Nanobody mutations against a DUF2630 protein from Ancylobacter

The target, a DUF2630 domain-containing protein: MPKDRTMTDNPNLTDLLSELEAALEDHSYALHTARRPSLTLEDRLAIVRASRETWQRLVVARRALDEAVGVVC

The starting nanobody: QVQLQESGGGLVQAGGSLRLSCAASGRTFLLAYMGWFRKAPGKEREFVAAISVPRGTIYYADSVKGRFAFSRDNAKNTVYLQMNSLKPEDTAVYYCVARASFFGSLSTPENYDYWGQGTQVTVSS

In silico complex, binder last:
């Protein structure tokens, strides 16, 4: 089963970079899906709304990496 | 709306194999994860496996790792669960599941928006 992550217990840069890459891939997928020419406007807007979640995951992943390597702010 | 339809359940002797299928239809472009849960009598719903739709990464419960194989046919919006080396403890109703949210534990049944009707798998001694 997937474990809950804790940033204070895991300084492994490889894991943090992997999470950031996964978040980037999820967000890119959402944007790519939103651009499909066959979608109705309603469906396109639904995907754009879902992309808020992928963006938030990306922001969290970026912040976690910065905190682990001591990058301010 | 997403609809999920399972198939492939049945009765099999211990050590045998079954392959479950789940076809997704509707607004499948919204899905973040697809997967499988199971429910045995007297037990709570248990996570079996899931796949990230965007990334294709597959996650397994420890109890099935090495015995079950999850796969996907993107052209048909269909996922499969190949169950090998089946044990009586695998006896359960197997549910195809899907969710639109990217957040939350994969092993928490309440995090899944869509559930199939279930298919019975019975493993006899």

The site is mostly helical, running along target residues A22 to T33 and E42 to R57, with R36 and L39 in a loop between. The binder meets it with CDR1 (R27, F29, L30), CDR2 (P54, R55) and CDR3 (S101, F102, F103). Residues are numbered sequentially along each chain, not by an antibody scheme. Every structure and binding outcome here comes from computation, not experiment. Each candidate is made from, and compared with, the best design so far, called the template.

Problem. Consider L106->I, at a CDR3 position with no steady target contact. Does it raise, lower or preserve predicted binding?

Solution. It preserves it, and the template is unchanged. Isoleucine makes no steady contact either, so this conservative swap probably goes unnoticed at the interface.

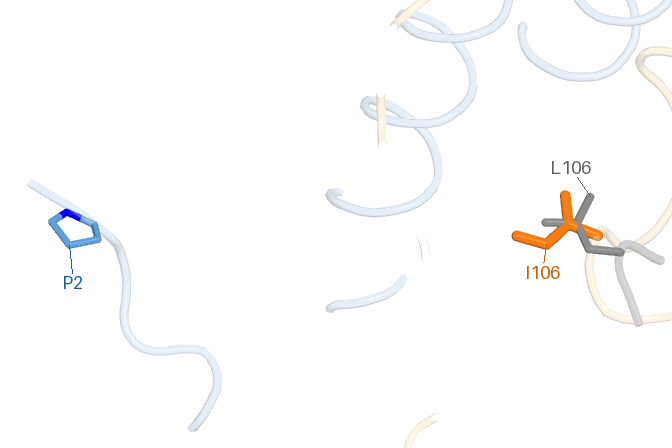
Binder mutation L106->I with target P2; close-ups show the old side chain in gray, the new in orange and target residues in blue. Each close-up shows one of several predicted models, with close polar atoms joined by dashes; the text goes by what most predictions agree on, which may be fewer bonds.

Problem. Binder R55 lies against target A22 and E25 and forms a salt bridge with D26, though it is near the like-charged R57. Binder S107 has no steady contact. Would you expect R55->H + S107->F to help engagement?

Solution. No, it is predicted to hinder it, and the model cannot place the binder reliably. Losing the salt bridge is a plausible cause, but the pair leaves the blame unassigned.

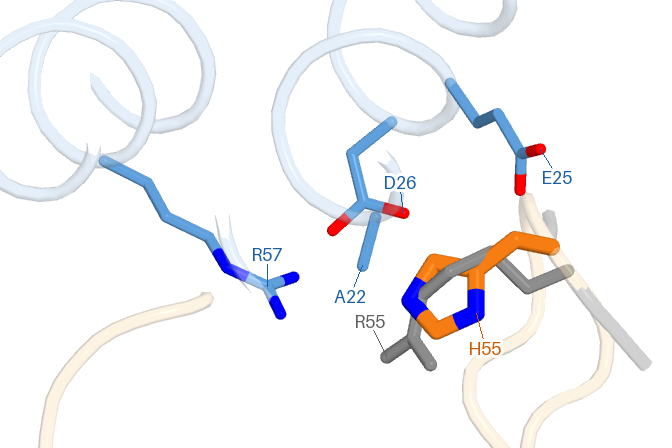
R55->H with target A22, E25, D26 and R57.

Problem. In CDR3, F103 rests on target Q56 and R57, while S105 has no steady partner. Give a verdict on F103->A + S105->D: tighter, looser or the same?

Solution. Tighter, by prediction, and this becomes the template. A103 sits against target E53, and D105 has no steady contact. Binder F29 gains target R36 and binder F102 gains A50, while binder L30 loses A46. Removing a bulky ring may let the loops settle differently, though neither mutation is tested alone.

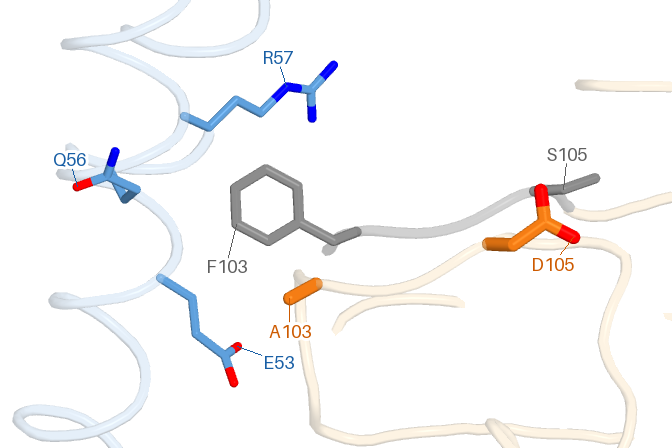
F103->A + S105->D with target E53, Q56 and R57.

Problem. Binder S101 hydrogen-bonds to target E53. After S101->R, is the binder expected to bind more or less avidly?

Solution. Less avidly, it seems, so the template stands. Arginine only grazes E53, although binder F102 picks up target Y29. In this setting, a hydrogen bond is apparently given up with no salt bridge in return.

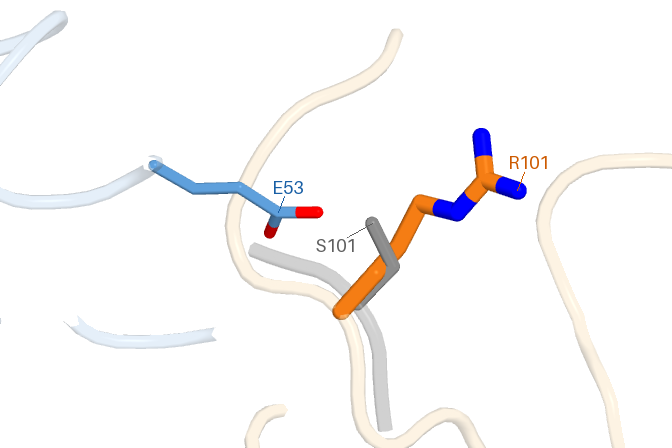
S101->R with target E53.

Problem. Binder Y33, in CDR1, just brushes target R57, and S101 bonds to target E53. How does Y33->K + S101->R stack up against the template on predicted binding?

Solution. Far behind it, with no dependable binding arrangement. The drop exceeds that of S101->R alone, suggesting that lysine adds harm, perhaps by bringing positive charge near R57 or removing a ring that supports the loops.

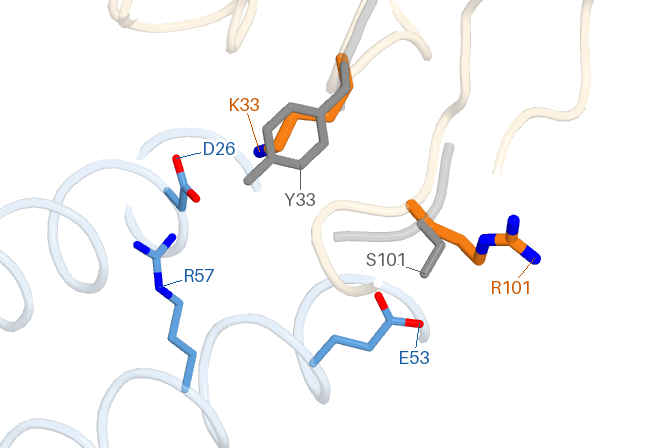
Y33->K + S101->R with target D26, E53 and R57.

Problem. Binder R55 now lies along target A22, E25 and D26, keeping its salt bridge to D26. Does R55->H alone make a better binder?

Solution. No, a far worse one is predicted, and its position on the target is uncertain. Histidine is shorter and mostly neutral, so it probably cannot replace arginine's reach and charge on this acidic patch.

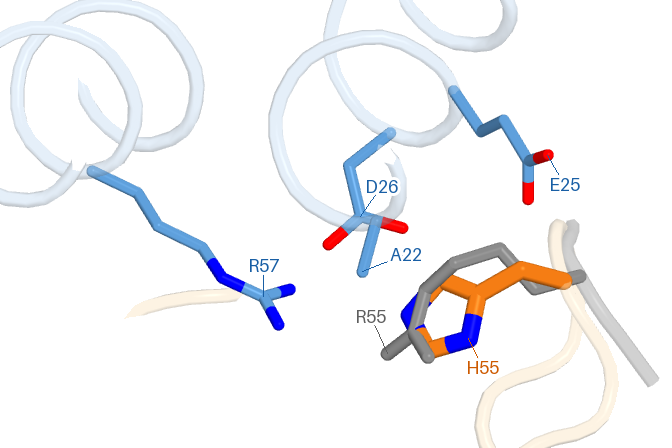
R55->H with target A22, E25, D26 and R57.

Problem. Consider S52->N + S101->R. Binder S52, in CDR2, makes only glancing contact with target D26, and S101 hydrogen-bonds to target E53. Is predicted binding raised, lowered or preserved?

Solution. It is raised, and both mutations enter the template. N52 hydrogen-bonds to D26. R101 lies against target R49 and E53 and forms a salt bridge with E53, despite the like charge on R49. Since S101->R alone loses ground, N52 appears to make the difference, either directly or by seating the binder so that arginine can pair.

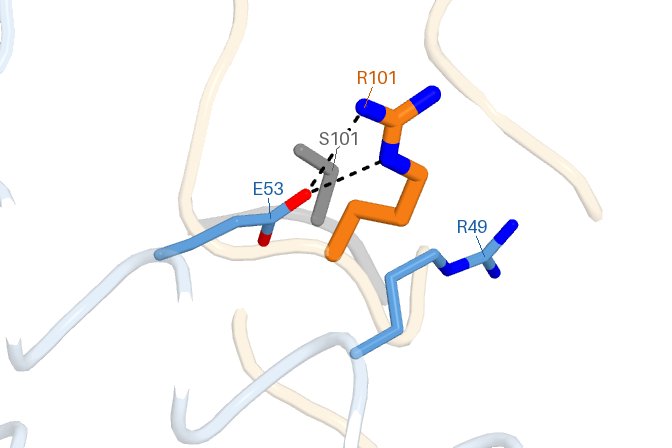
S101->R with target R49 and E53.

Problem. Binder F102 nestles against target D26, A50 and T54, and its backbone hydrogen-bonds to E53. Would you expect F102->M to help engagement?

Solution. No, it should hinder it badly, and no convincing complex is modelled. Methionine is hydrophobic too, but its flexible chain probably fills the space between the helices less well than a flat ring.

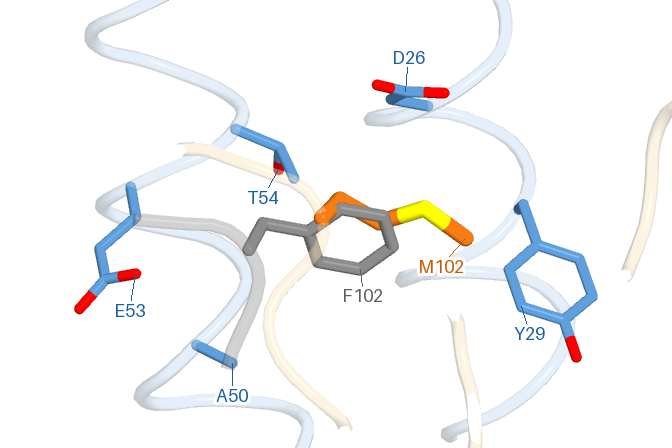
F102->M with target D26, Y29, A50, E53 and T54.

Problem. Binder F102 has those same partners, and S107 has no steady one. What is the verdict on F102->Y + S107->Y: tighter, looser or the same?

Solution. Much looser, by prediction, with no reliable placement. The added hydroxyl at 102 may not suit a snug site, although the new bulk at 107 could also contribute.

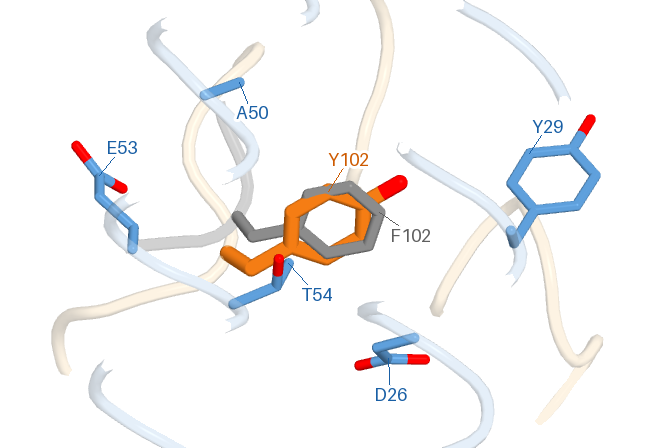
F102->Y with target D26, Y29, A50, E53 and T54.

Problem. Binder L30 touches target I47, and binder N52 hydrogen-bonds to target D26. After L30->F + N52->P, is binding expected to be more or less avid?

Solution. Far less avid, it seems, and the binder finds no settled position. Proline cannot donate the hydrogen bond and may distort CDR2, while phenylalanine may crowd I47. Either could be responsible.

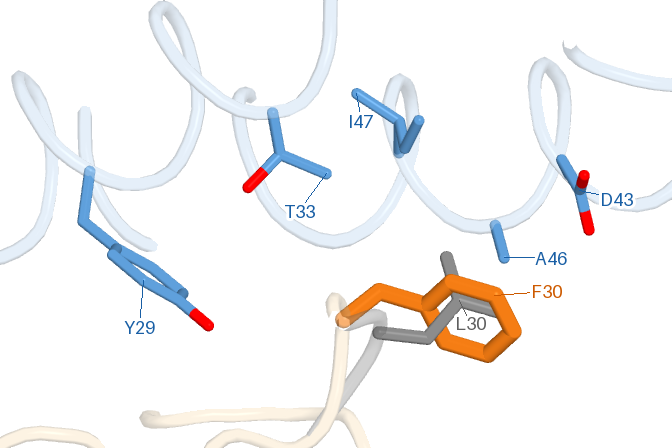
L30->F with target Y29, T33, D43, A46 and I47.

Problem. Binder L30 leans on target I47, while L106 has no steady contact. How does L30->Y + L106->V compare with the template on predicted binding?

Solution. It falls far behind, without a trustworthy model of the complex. Both aromatic replacements at 30 accompany large losses, hinting at limited room, but neither is tested alone.

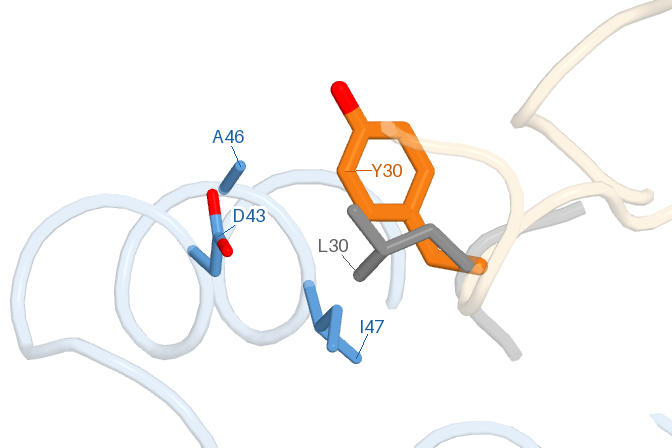
L30->Y with target D43, A46 and I47.

Problem. Binder F102 sits against target D26, A50 and T54, and L106 has no steady partner. Does F102->Y + L106->I make a better binder?

Solution. No, the prediction is far worse, and the docking is uncertain. L106->I is harmless in the starting design, so tyrosine is the likely cause, perhaps because its hydroxyl is crowded or buried without a partner.

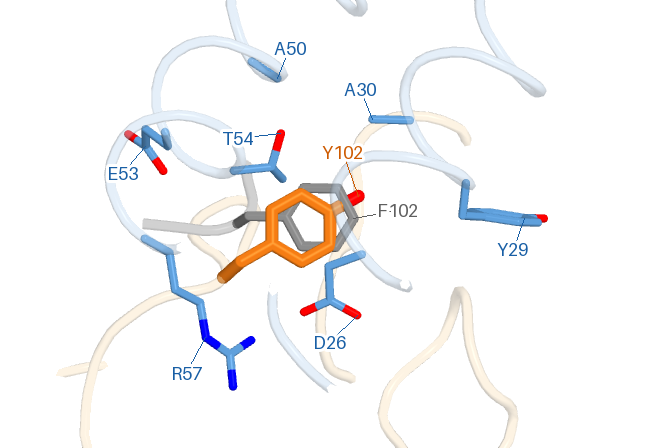
F102->Y with target residues including D26, A30, A50 and T54.

Problem. Consider N52->V + R101->D. Binder N52 hydrogen-bonds to target D26, and R101 forms a salt bridge with target E53 beside R49. Does predicted binding rise, fall or hold?

Solution. It falls steeply, and no clear binding mode emerges. Valine's side chain cannot hydrogen-bond, and aspartate would be expected to repel E53, so both polar links are probably lost.

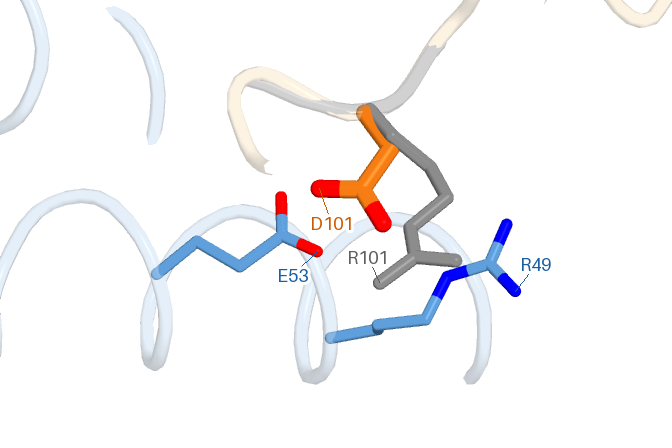
R101->D with target R49 and E53.

Problem. Binder L31, in CDR1, only skims target Y29. Would you expect L31->F to help engagement?

Solution. Yes, it should help, and it joins the template. The backbone of F31 hydrogen-bonds to target Y29, and binder V53 now rests on that tyrosine too. The contacts show no direct role for the new ring, which may instead adjust how CDR1 and CDR2 sit.

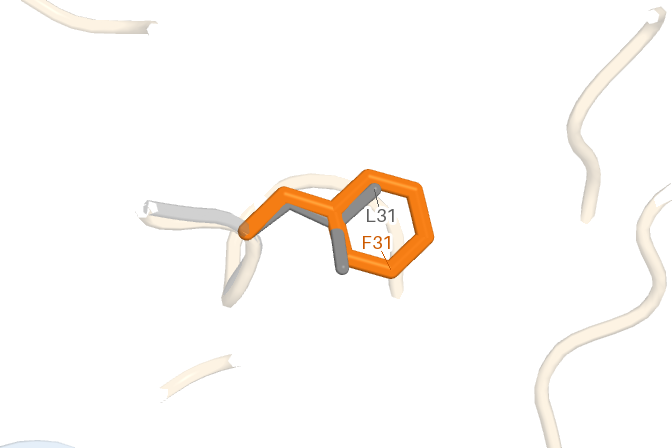
L31->F, with no target residue close enough to be drawn.

Problem. Binder R27 forms salt bridges with target E42 and D43, and N52 bonds to target D26. Give a verdict on R27->K + N52->R: tighter, looser or the same?

Solution. Far looser, the model predicts, and it cannot settle on a placement. Lysine keeps the charge but may span two acids less well, and arginine may be too long for position 52. Their effects cannot be separated.

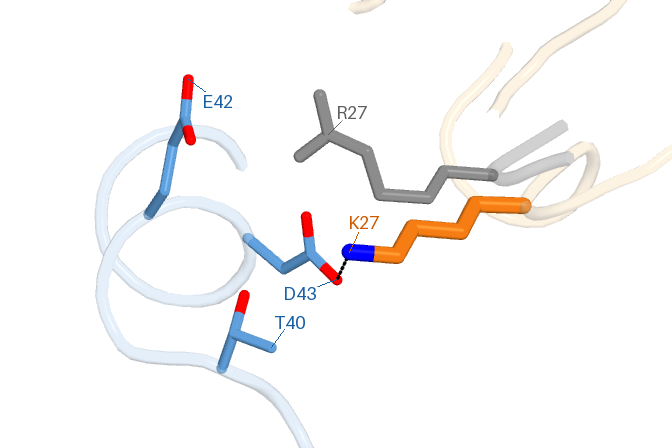
R27->K with target T40, E42 and D43.

Problem. Binder N52 pairs with target D26, and R101 with target E53. After N52->K + R101->H, should the binder bind more or less avidly?

Solution. Much less avidly, by prediction, with no dependable complex. Histidine probably forfeits the salt bridge. Lysine complements D26 in charge but may not fit where a short amide does.

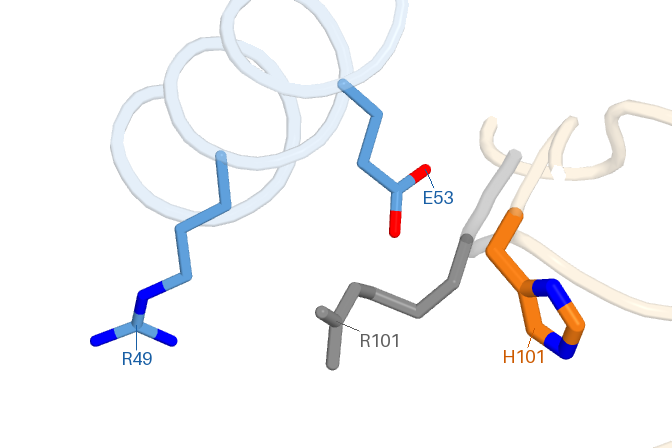
R101->H with target R49 and E53.

Problem. Binder R101 contacts target R49 and E53, while F102 lies against target D26, Y29, A50 and T54. How does R101->Y + F102->Y stack up against the template on predicted binding?

Solution. Far behind it, with the binder's position unresolved. Tyrosine at 101 cannot form a salt bridge, and tyrosine at 102 is already suspect, so both may contribute.

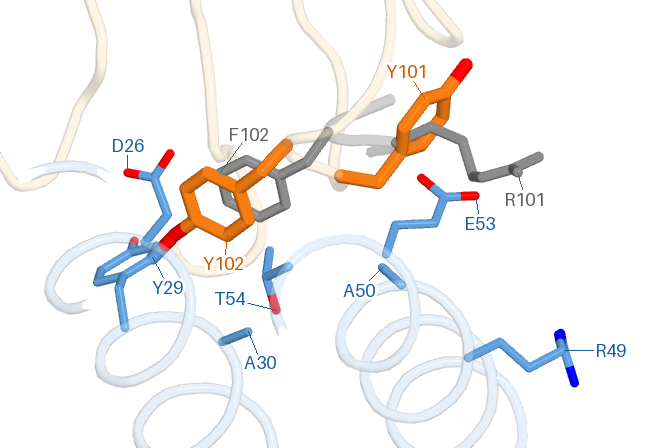
R101->Y + F102->Y with target residues including D26, R49, A50, E53 and T54.

The best design carries L31->F + S52->N + S101->R + F103->A + S105->D. It is predicted to bind far better than the start, with moderate confidence in the modelled interface.

Its sequence: QVQLQESGGGLVQAGGSLRLSCAASGRTFLFAYMGWFRKAPGKEREFVAAINVPRGTIYYADSVKGRFAFSRDNAKNTVYLQMNSLKPEDTAVYYCVARARFAGDLSTPENYDYWGQGTQVTVSS

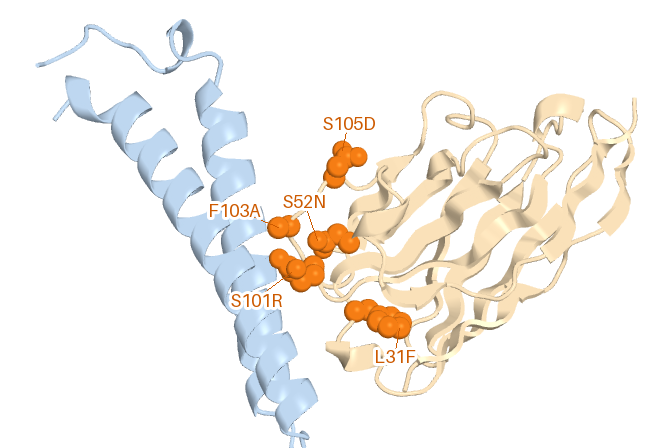
The final complex, with the target pale blue, the binder pale orange and side chains that differ from the start as orange spheres.

The predictions favor a binder that meets this target's acidic residues with well-placed polar partners: R27 for target E42 and D43, R55 and the short amide of N52 for target D26, and R101, when N52 is present, for target E53. Between the helices they favor phenylalanine at binder 102, against target Y29, A50 and T54, followed by a small alanine at 103, which is tested only with D105. In CDR1 they favor F31, with binder F29 against target R36, L39 and D43, and L30 on target I47. Binder V53 and P54 complete the packing around target Y29.

The clearest things to avoid are histidine at binder 55 and methionine or tyrosine at 102. On evidence from paired mutations only, the predictions also disfavor aromatics at 30, lysine at 27 or 33, proline, valine or long basic residues at 52, and aspartate, histidine or tyrosine at 101.